# Editing a nanobody against a glutaredoxin domain

The target was a glutaredoxin domain-containing protein from Eubacteriales.

Target sequence: MKVIMYGTLICEDCVEALKVLEEKKIDVDFRDFNEKTENIKGFLKYRDELAMFDEIKKENKIGIPCFVLEDETITLDVEEVMKKAECE

Starting nanobody, numbered sequentially along the chain: QVQLVESGGGLVQPGGSLRLSCAASGSYSGYLMVGWYRQAPGEQRESVASMFFDDHTDYADSVKGRFTISRDNAKNTVALQMNSLKPEDTAVYYCHAFLLEDGEFYEYWGQGTQVTVSS

Predicted starting complex, target first:
Amino acid sequence: MKVIMYGTLICEDCVEALKVLEEKKIDVDFRDFNEKTENIKGFLKYRDELAMFDEIKKENKIGIPCFVLEDETITLDVEEVMKKAECE
Amino acid sequence: QVQLVESGGGLVQPGGSLRLSCAASGSYSGYLMVGWYRQAPGEQRESVASMFFDDHTDYADSVKGRFTISRDNAKNTVALQMNSLKPEDTAVYYCHAFLLEDGEFYEYWGQGTQVTVSS
């Protein structure tokens, strides 16, 4: 299973998520904000349009790590990614 | 906690210029992006100009060639130079940033500054 992850290595939650997913041998396409501006813009299209980020915005947080699955499901929960990988 | 405070708004004639400035107060260790949005009465807030951590800049098509975003690292400010102003540029202008604090990125908005372009 392949998953896109938006984030940055400055973020501890992103580092931990990468570690867990790699231990499970999940293929992670890491869209690192510090590598390319396009990764930031790609993420903001989701954040600015999707209601799932409304609670994150109320807390003034950016909303990372953010995962996009092969079926185009978007989640902020690494446990959901691992559950999906186990079933597939 | 960081606060963003805009200045430099006002009334100007068509064809004139204004320079907006945004100062950040408080402690932060970096930024992902900073920029300017605007909102006219009855319209949605729109992005005007953005500067990213790698100095890449983006502009709305309606302001390209007339507006320039810049950053003064020594003063910890972001500026928007607005030239050849048109009545359509009339709006409240907001400073916006994603700033790094204690290992997390937070979103900040300024209070807004009014820009009015009229004869």

Every structure and outcome here reflects a prediction of the interface, not a laboratory measurement.

## Trial 1: G103K and Y106W

Together, G103K and Y106W probably tightened predicted binding. Both sat in CDR3. Y106 had rested against the target's K61, and the broader tryptophan also reached neighboring N60. G103 had grazed target I10 and C11, while lysine only brushed I10. The binder's F105 lost a backbone hydrogen bond to target I62. Wider coverage of the N60–K61 loop may explain the gain, though neither edit was tested alone. Both were carried forward into the new parent.

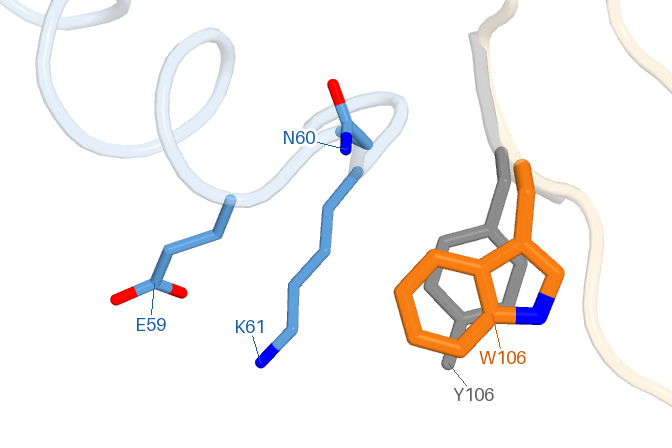
Y106W beside target E59, N60 and K61, with the old side chain gray, the new one orange and target residues blue. Each close-up shows one of several predicted models, with close polar atoms joined by dashes; some don't hold up in repeat predictions, and the text doesn't count them.

## Trial 2: D58Q

Checked in silico, D58Q looked like a downgrade. In CDR2, D58 had formed a salt bridge with K41 on a target helix. Glutamine still touched that lysine but had no charge to pair with it, which likely accounted for the loss. D58 stayed.

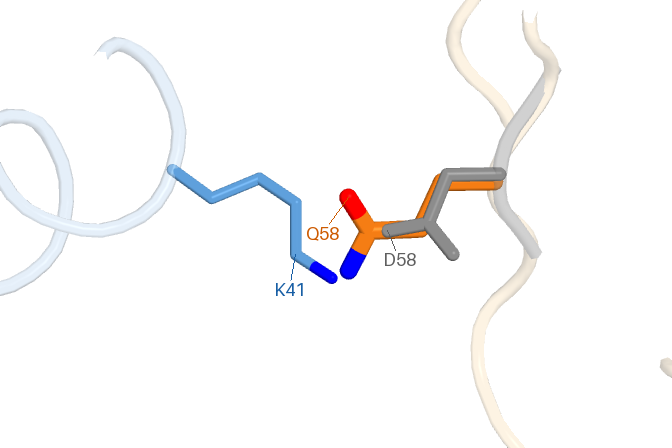
D58Q next to target K41.

## Trial 3: L32T

There was reason to expect that L32T made binding much weaker. This CDR1 leucine had nestled against the target's F33 and I40, whereas the shorter, polar threonine merely skimmed N34. The binder's F53 also lost F33 and I40, although its F98 picked up I40. Leucine apparently held together a hydrophobic cluster extending beyond its own contacts, and it was retained.

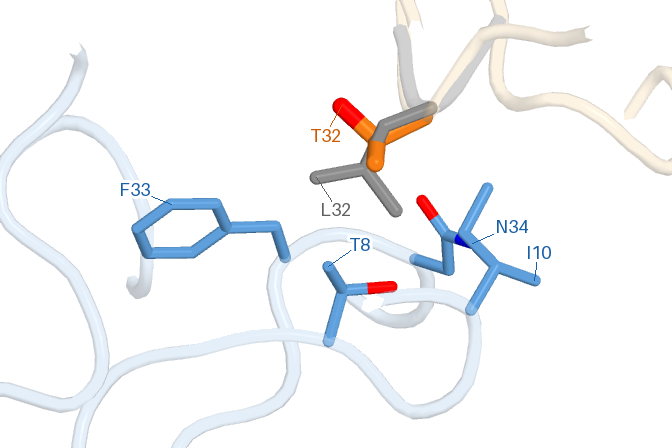
L32T near target T8, I10, F33 and N34, with the old binder laid onto the new pose.

## Trial 4: L32I and F52L

Between the parent and the variant with L32I and F52L, the better predicted binder was the parent, by a wide margin. Isoleucine kept target F33 but traded I40 for T8. In CDR2, F52 had lain along target T37, I40 and K41, and leucine reached only T37. The binder's M33 lost target L44, and its F53 lost F33 and I40. Both replacements were hydrophobic, suggesting that shape and reach mattered along this helix. Neither was kept.

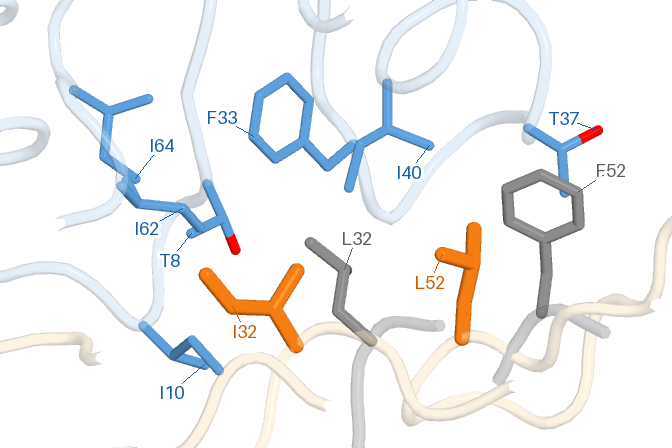
L32I and F52L among target T8, F33, T37 and I40.

## Trial 5: F52W and E107D

Introduced together, F52W and E107D were a large predicted setback. Tryptophan kept the phenylalanine's contacts and added target L44, but the binder's M33 lost L44 and its H56 lost T37. In CDR3, the shorter D107 preserved both the salt bridge to target R47 and the backbone hydrogen bond to N60. The bulky indole may have crowded its neighbors, although a cost from shortening the acid could not be excluded. The parent stood.

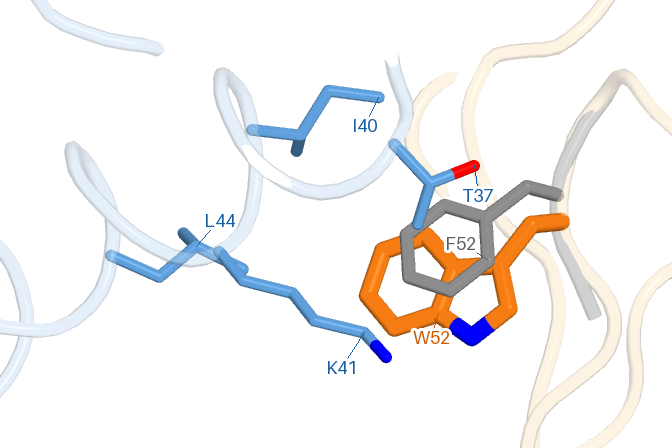
F52W against target T37, I40, K41 and L44.

## Trial 6: F53S and W106Y

Compared with the parent, F53S with W106Y was predicted to bind less well. The CDR2 ring of F53 had covered target F33, N34 and I40, while serine scarcely reached N34. Tyrosine at 106 retained N60 and K61. A new salt bridge between the binder's E104 and target K61 did not rescue the design. The missing ring at 53 seemed the likelier cause, and both edits were dropped.

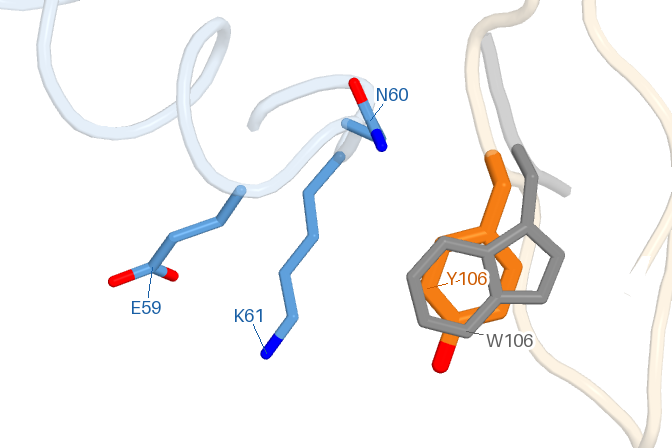
W106Y alongside target E59, N60 and K61.

## Trial 7: L32V and M33L

L32V and M33L probably left the modelled binder holding the target far less tightly. Valine still met target F33 and I40. Next door in CDR1, the long, flexible methionine had reached target L44, which leucine only grazed, and the binder's F52 lost K41. Two shorter side chains may have filled the interface less snugly, though their shares of the loss were unclear. The parent was unchanged.

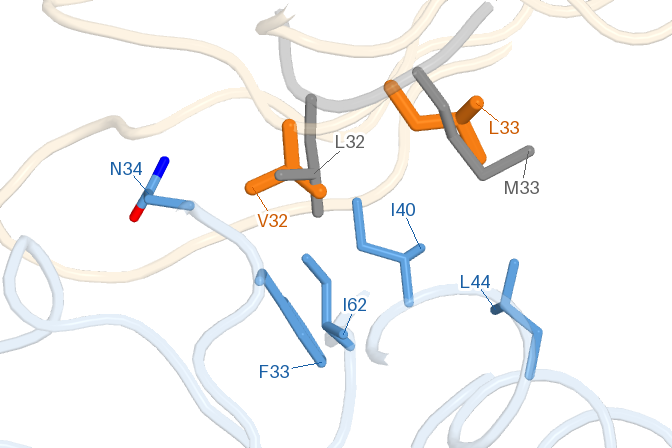
L32V and M33L facing target F33, I40 and L44.

## Trial 8: L100A and F105E

In silico, L100A with F105E looked like a severe downgrade. In CDR3, alanine still touched target I10, as leucine had. F105 had sat against target T8, I10 and I62, whereas glutamate met C11, I62 and I64. The binder's L32 also lost I40. Placing a carboxylate among largely nonpolar residues was plausibly costly, and alanine offered less surface to bury. Both edits were discarded.

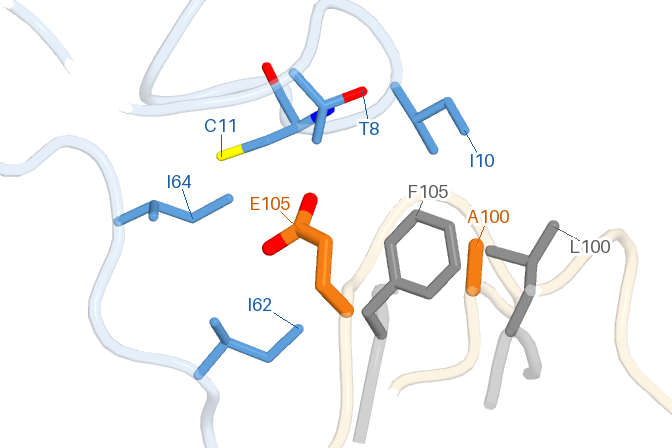
L100A and F105E near target T8, I10, C11, I62 and I64.

## Trial 9: L32R and F53Y

L32R with F53Y was expected to make binding far weaker. The variant could not be placed reliably on the target, so there were no new contacts to interpret. Both original residues had shared target F33 and I40. A charged arginine would suit that hydrophobic patch poorly, but this was an inference, and the tyrosine could not be judged separately. Neither edit went forward.

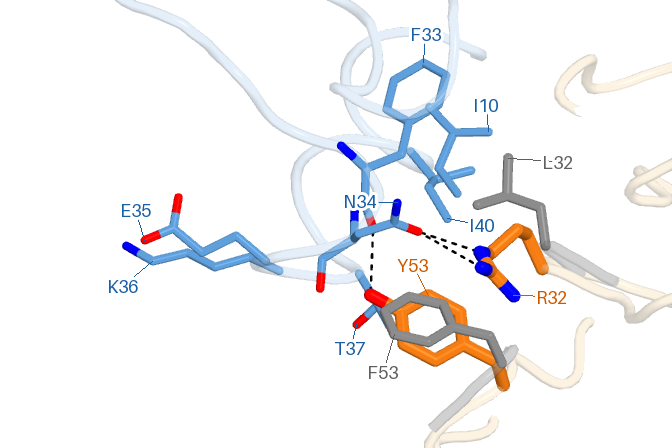
L32R and F53Y with target F33, N34 and I40.

## Trial 10: F98L

Of the parent and the F98L variant, the parent was the better predicted binder. F98, in CDR3, had bridged the target's helical L44 and R47 and the loop residue I62. Leucine kept only I62, suggesting that it was too small to span the gap between helix and loop. The edit was set aside.

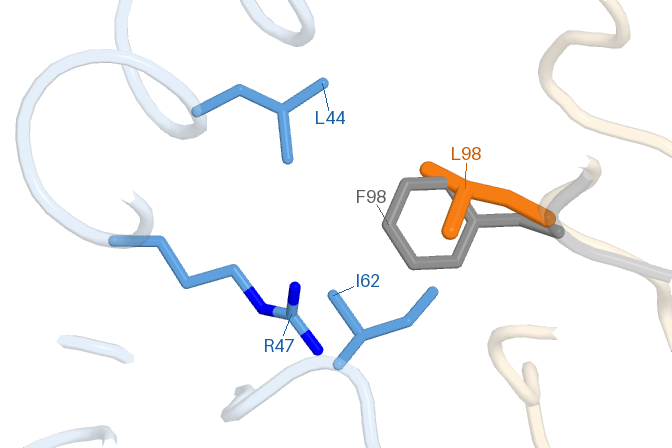
F98L beside target L44, R47 and I62.

## Trial 11: F52T and E107Y

F52T and E107Y together were a major setback for predicted binding. No dependable arrangement of the complex emerged. Threonine removed the ring that had lain along target T37, I40 and K41, and tyrosine removed the charge that had paired with R47. Either loss could have mattered, and the parent remained in place.

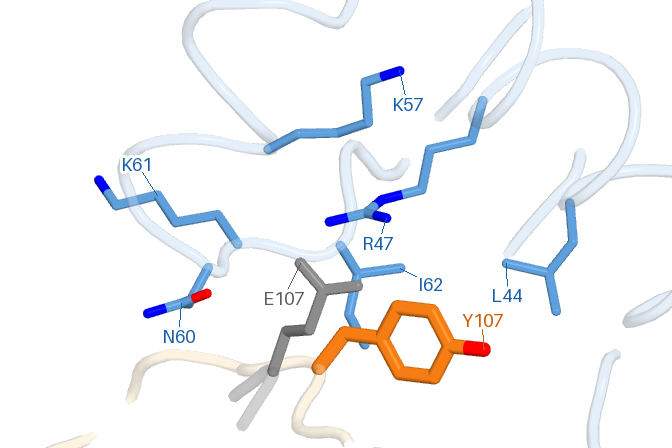
E107Y with target R47, N60 and K61.

## Trial 12: F98W

Against the parent, F98W came out ahead in predicted binding. Tryptophan kept target L44, R47 and I62 and extended to F43. The binder's F105 lost contact with I62 and its E107 fitted less closely against N60, but the gain survived. With leucine worse than phenylalanine and tryptophan better, this site seemed to reward a large, nonpolar ring surface. The variant became the parent.

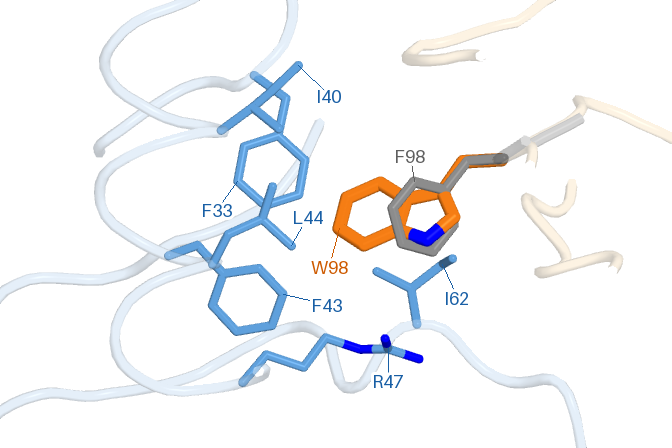
F98W surrounded by target F33, I40, F43, L44, R47 and I62.

## Trial 13: F52Y and L100R

F52Y and L100R probably left the modelled binder gripping the target more tightly. Tyrosine preserved the contacts with target T37, I40 and K41, and arginine, with its long aliphatic stem, still lay against I10. The new interactions arose nearby: the binder's H56 hydrogen-bonded to target K41, and its K103 formed a salt bridge with E12. Added positive charge may have suited the acidic E12 and D13 region, but neither edit could be credited alone. Both were carried forward.

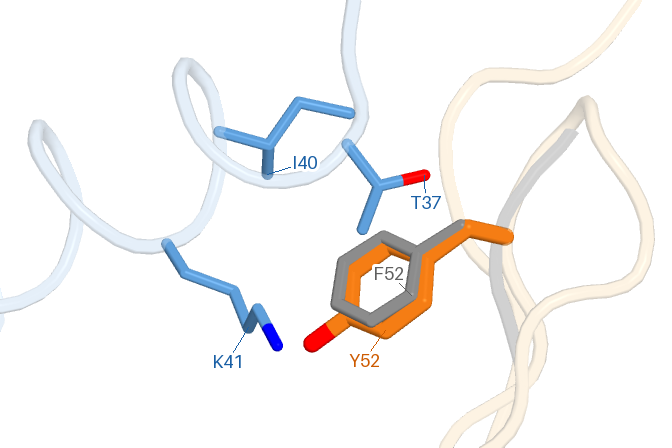
F52Y along target T37, I40 and K41.

## Trial 14: W98Y and R100S

Checked computationally, W98Y with R100S looked like a steep downgrade. In this parent, W98 also reached target F33. Tyrosine gained a hydrogen bond to R47 but gave up both F33 and F43, while serine hardly touched I10. The polar links from binder H56 to target K41 and from K103 to E12 vanished, and the binder's E104 sat near the like-charged D13. The new hydrogen bond apparently could not repay these losses, and neither edit was kept.

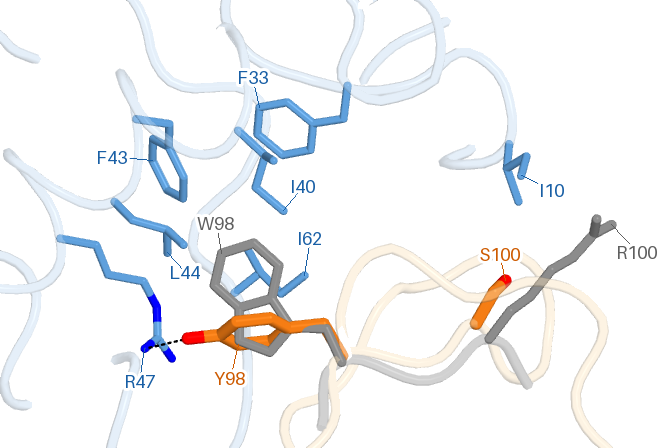
W98Y and R100S near target I10, F33, F43, L44, R47 and I62.

## Trial 15: L32V

L32V, this time alone, was expected to weaken binding greatly. Valine touched target F33 and I40 just as leucine had, and the only other change was that the binder's E104 approached target D13. The contacts did not readily explain so large a loss. A shorter side chain branching close to the backbone may have fitted more loosely, consistent with the threonine result. L32 stayed.

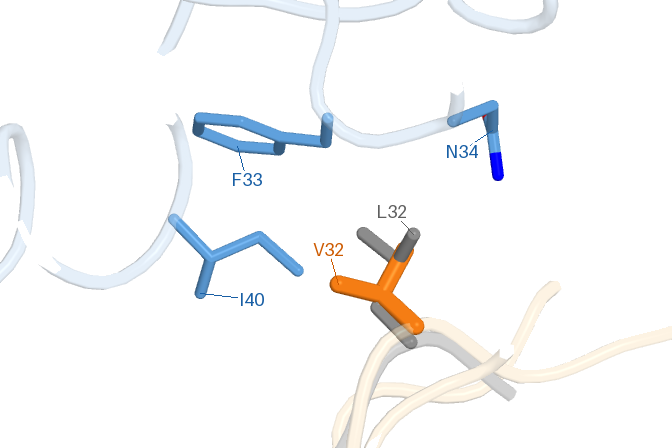
L32V beside target F33, N34 and I40.

## Trial 16: F53W and R100K

Between the parent and the variant carrying F53W and R100K, the prediction favored the parent. F53 had contacted target F33, N34, K36 and I40. Tryptophan hydrogen-bonded to the backbone of F33 and lay against N34 and E35, leaving K36 and I40. Lysine at 100 kept both the positive charge and the I10 contact. Trading hydrophobic packing for a more polar setting at 53 may have caused the loss, though lysine could have contributed. Both edits were dropped.

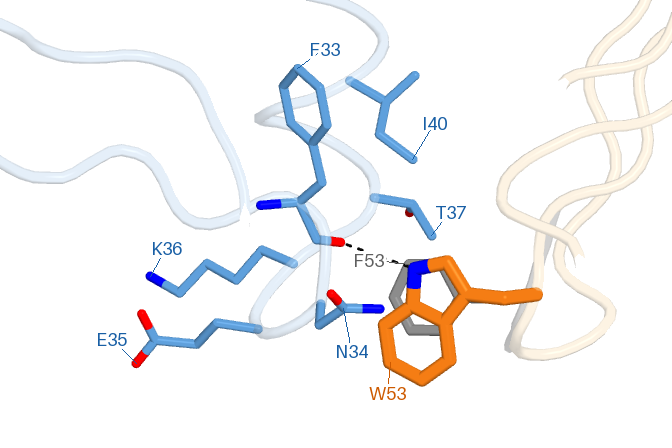
F53W by target F33, N34, E35, K36 and I40.

## Trial 17: F53S and W106Y

Introduced into the current parent, F53S and W106Y were again a predicted setback. Serine made no lasting contact with the target. This time tyrosine also let go of target K61 and only skimmed N60 and I62, while the binder's E104 came close to D13. Reduced coverage of both target loops offered a plausible explanation, and the parent was retained.

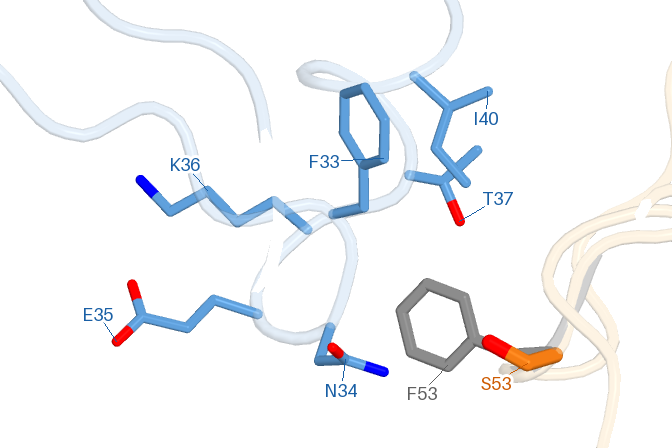
F53S opposite target F33, N34, K36 and I40.

## What this target wants from a binder

The best design was the one from trial 13, carrying F52Y, F98W, L100R, G103K and Y106W. It was predicted to bind far better than the starting nanobody, with a confidently modelled interface.

Final sequence: QVQLVESGGGLVQPGGSLRLSCAASGSYSGYLMVGWYRQAPGEQRESVASMYFDDHTDYADSVKGRFTISRDNAKNTVALQMNSLKPEDTAVYYCHAWLREDKEFWEYWGQGTQVTVSS

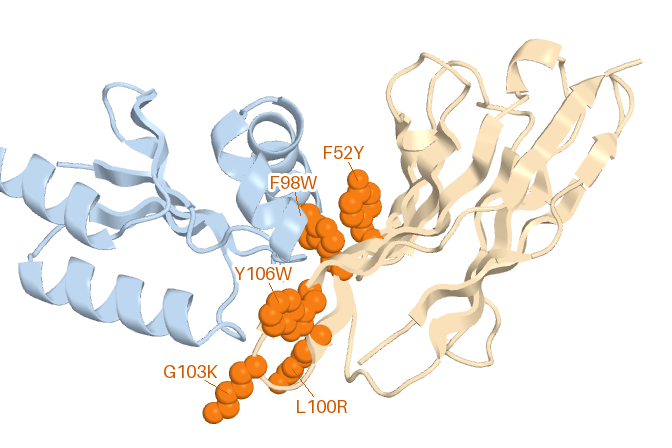
The final complex, with the target pale blue, the binder pale orange and side chains that differ from the start as orange spheres.

The predictions favored a closely fitted hydrophobic center over target F33, I40, F43, L44 and I62. On the binder, the firmest evidence was for leucine at 32 and tryptophan at 98, where single edits isolated the effects. The preferred design also had methionine at 33 against target L44, tyrosine at 52 along the T37–K41 stretch, and phenylalanines at 53 and 105, covering the target's F33 loop and its T8, I10 and I62 respectively. Tryptophan at 106 lay over N60 and K61. These latter preferences rested on paired edits.

Around that center, the predictions favored complementary charge: binder D58 with target K41, E107 with R47, and K103 with E12, with R100 lying against I10. Only the charge at 58 was tested alone. Hydrogen bonds from binder D54 to target T37, from H56 to K41 and from the backbone of E107 to N60 completed the rim.

They disfavored shortening L32, shrinking the aromatic residues, neutralizing D58 and putting charge into the nonpolar patches at 32 or 105. Extra bulk was no general remedy either: tryptophan helped at 98, but designs carrying it at 52 or 53 were predicted to bind less well.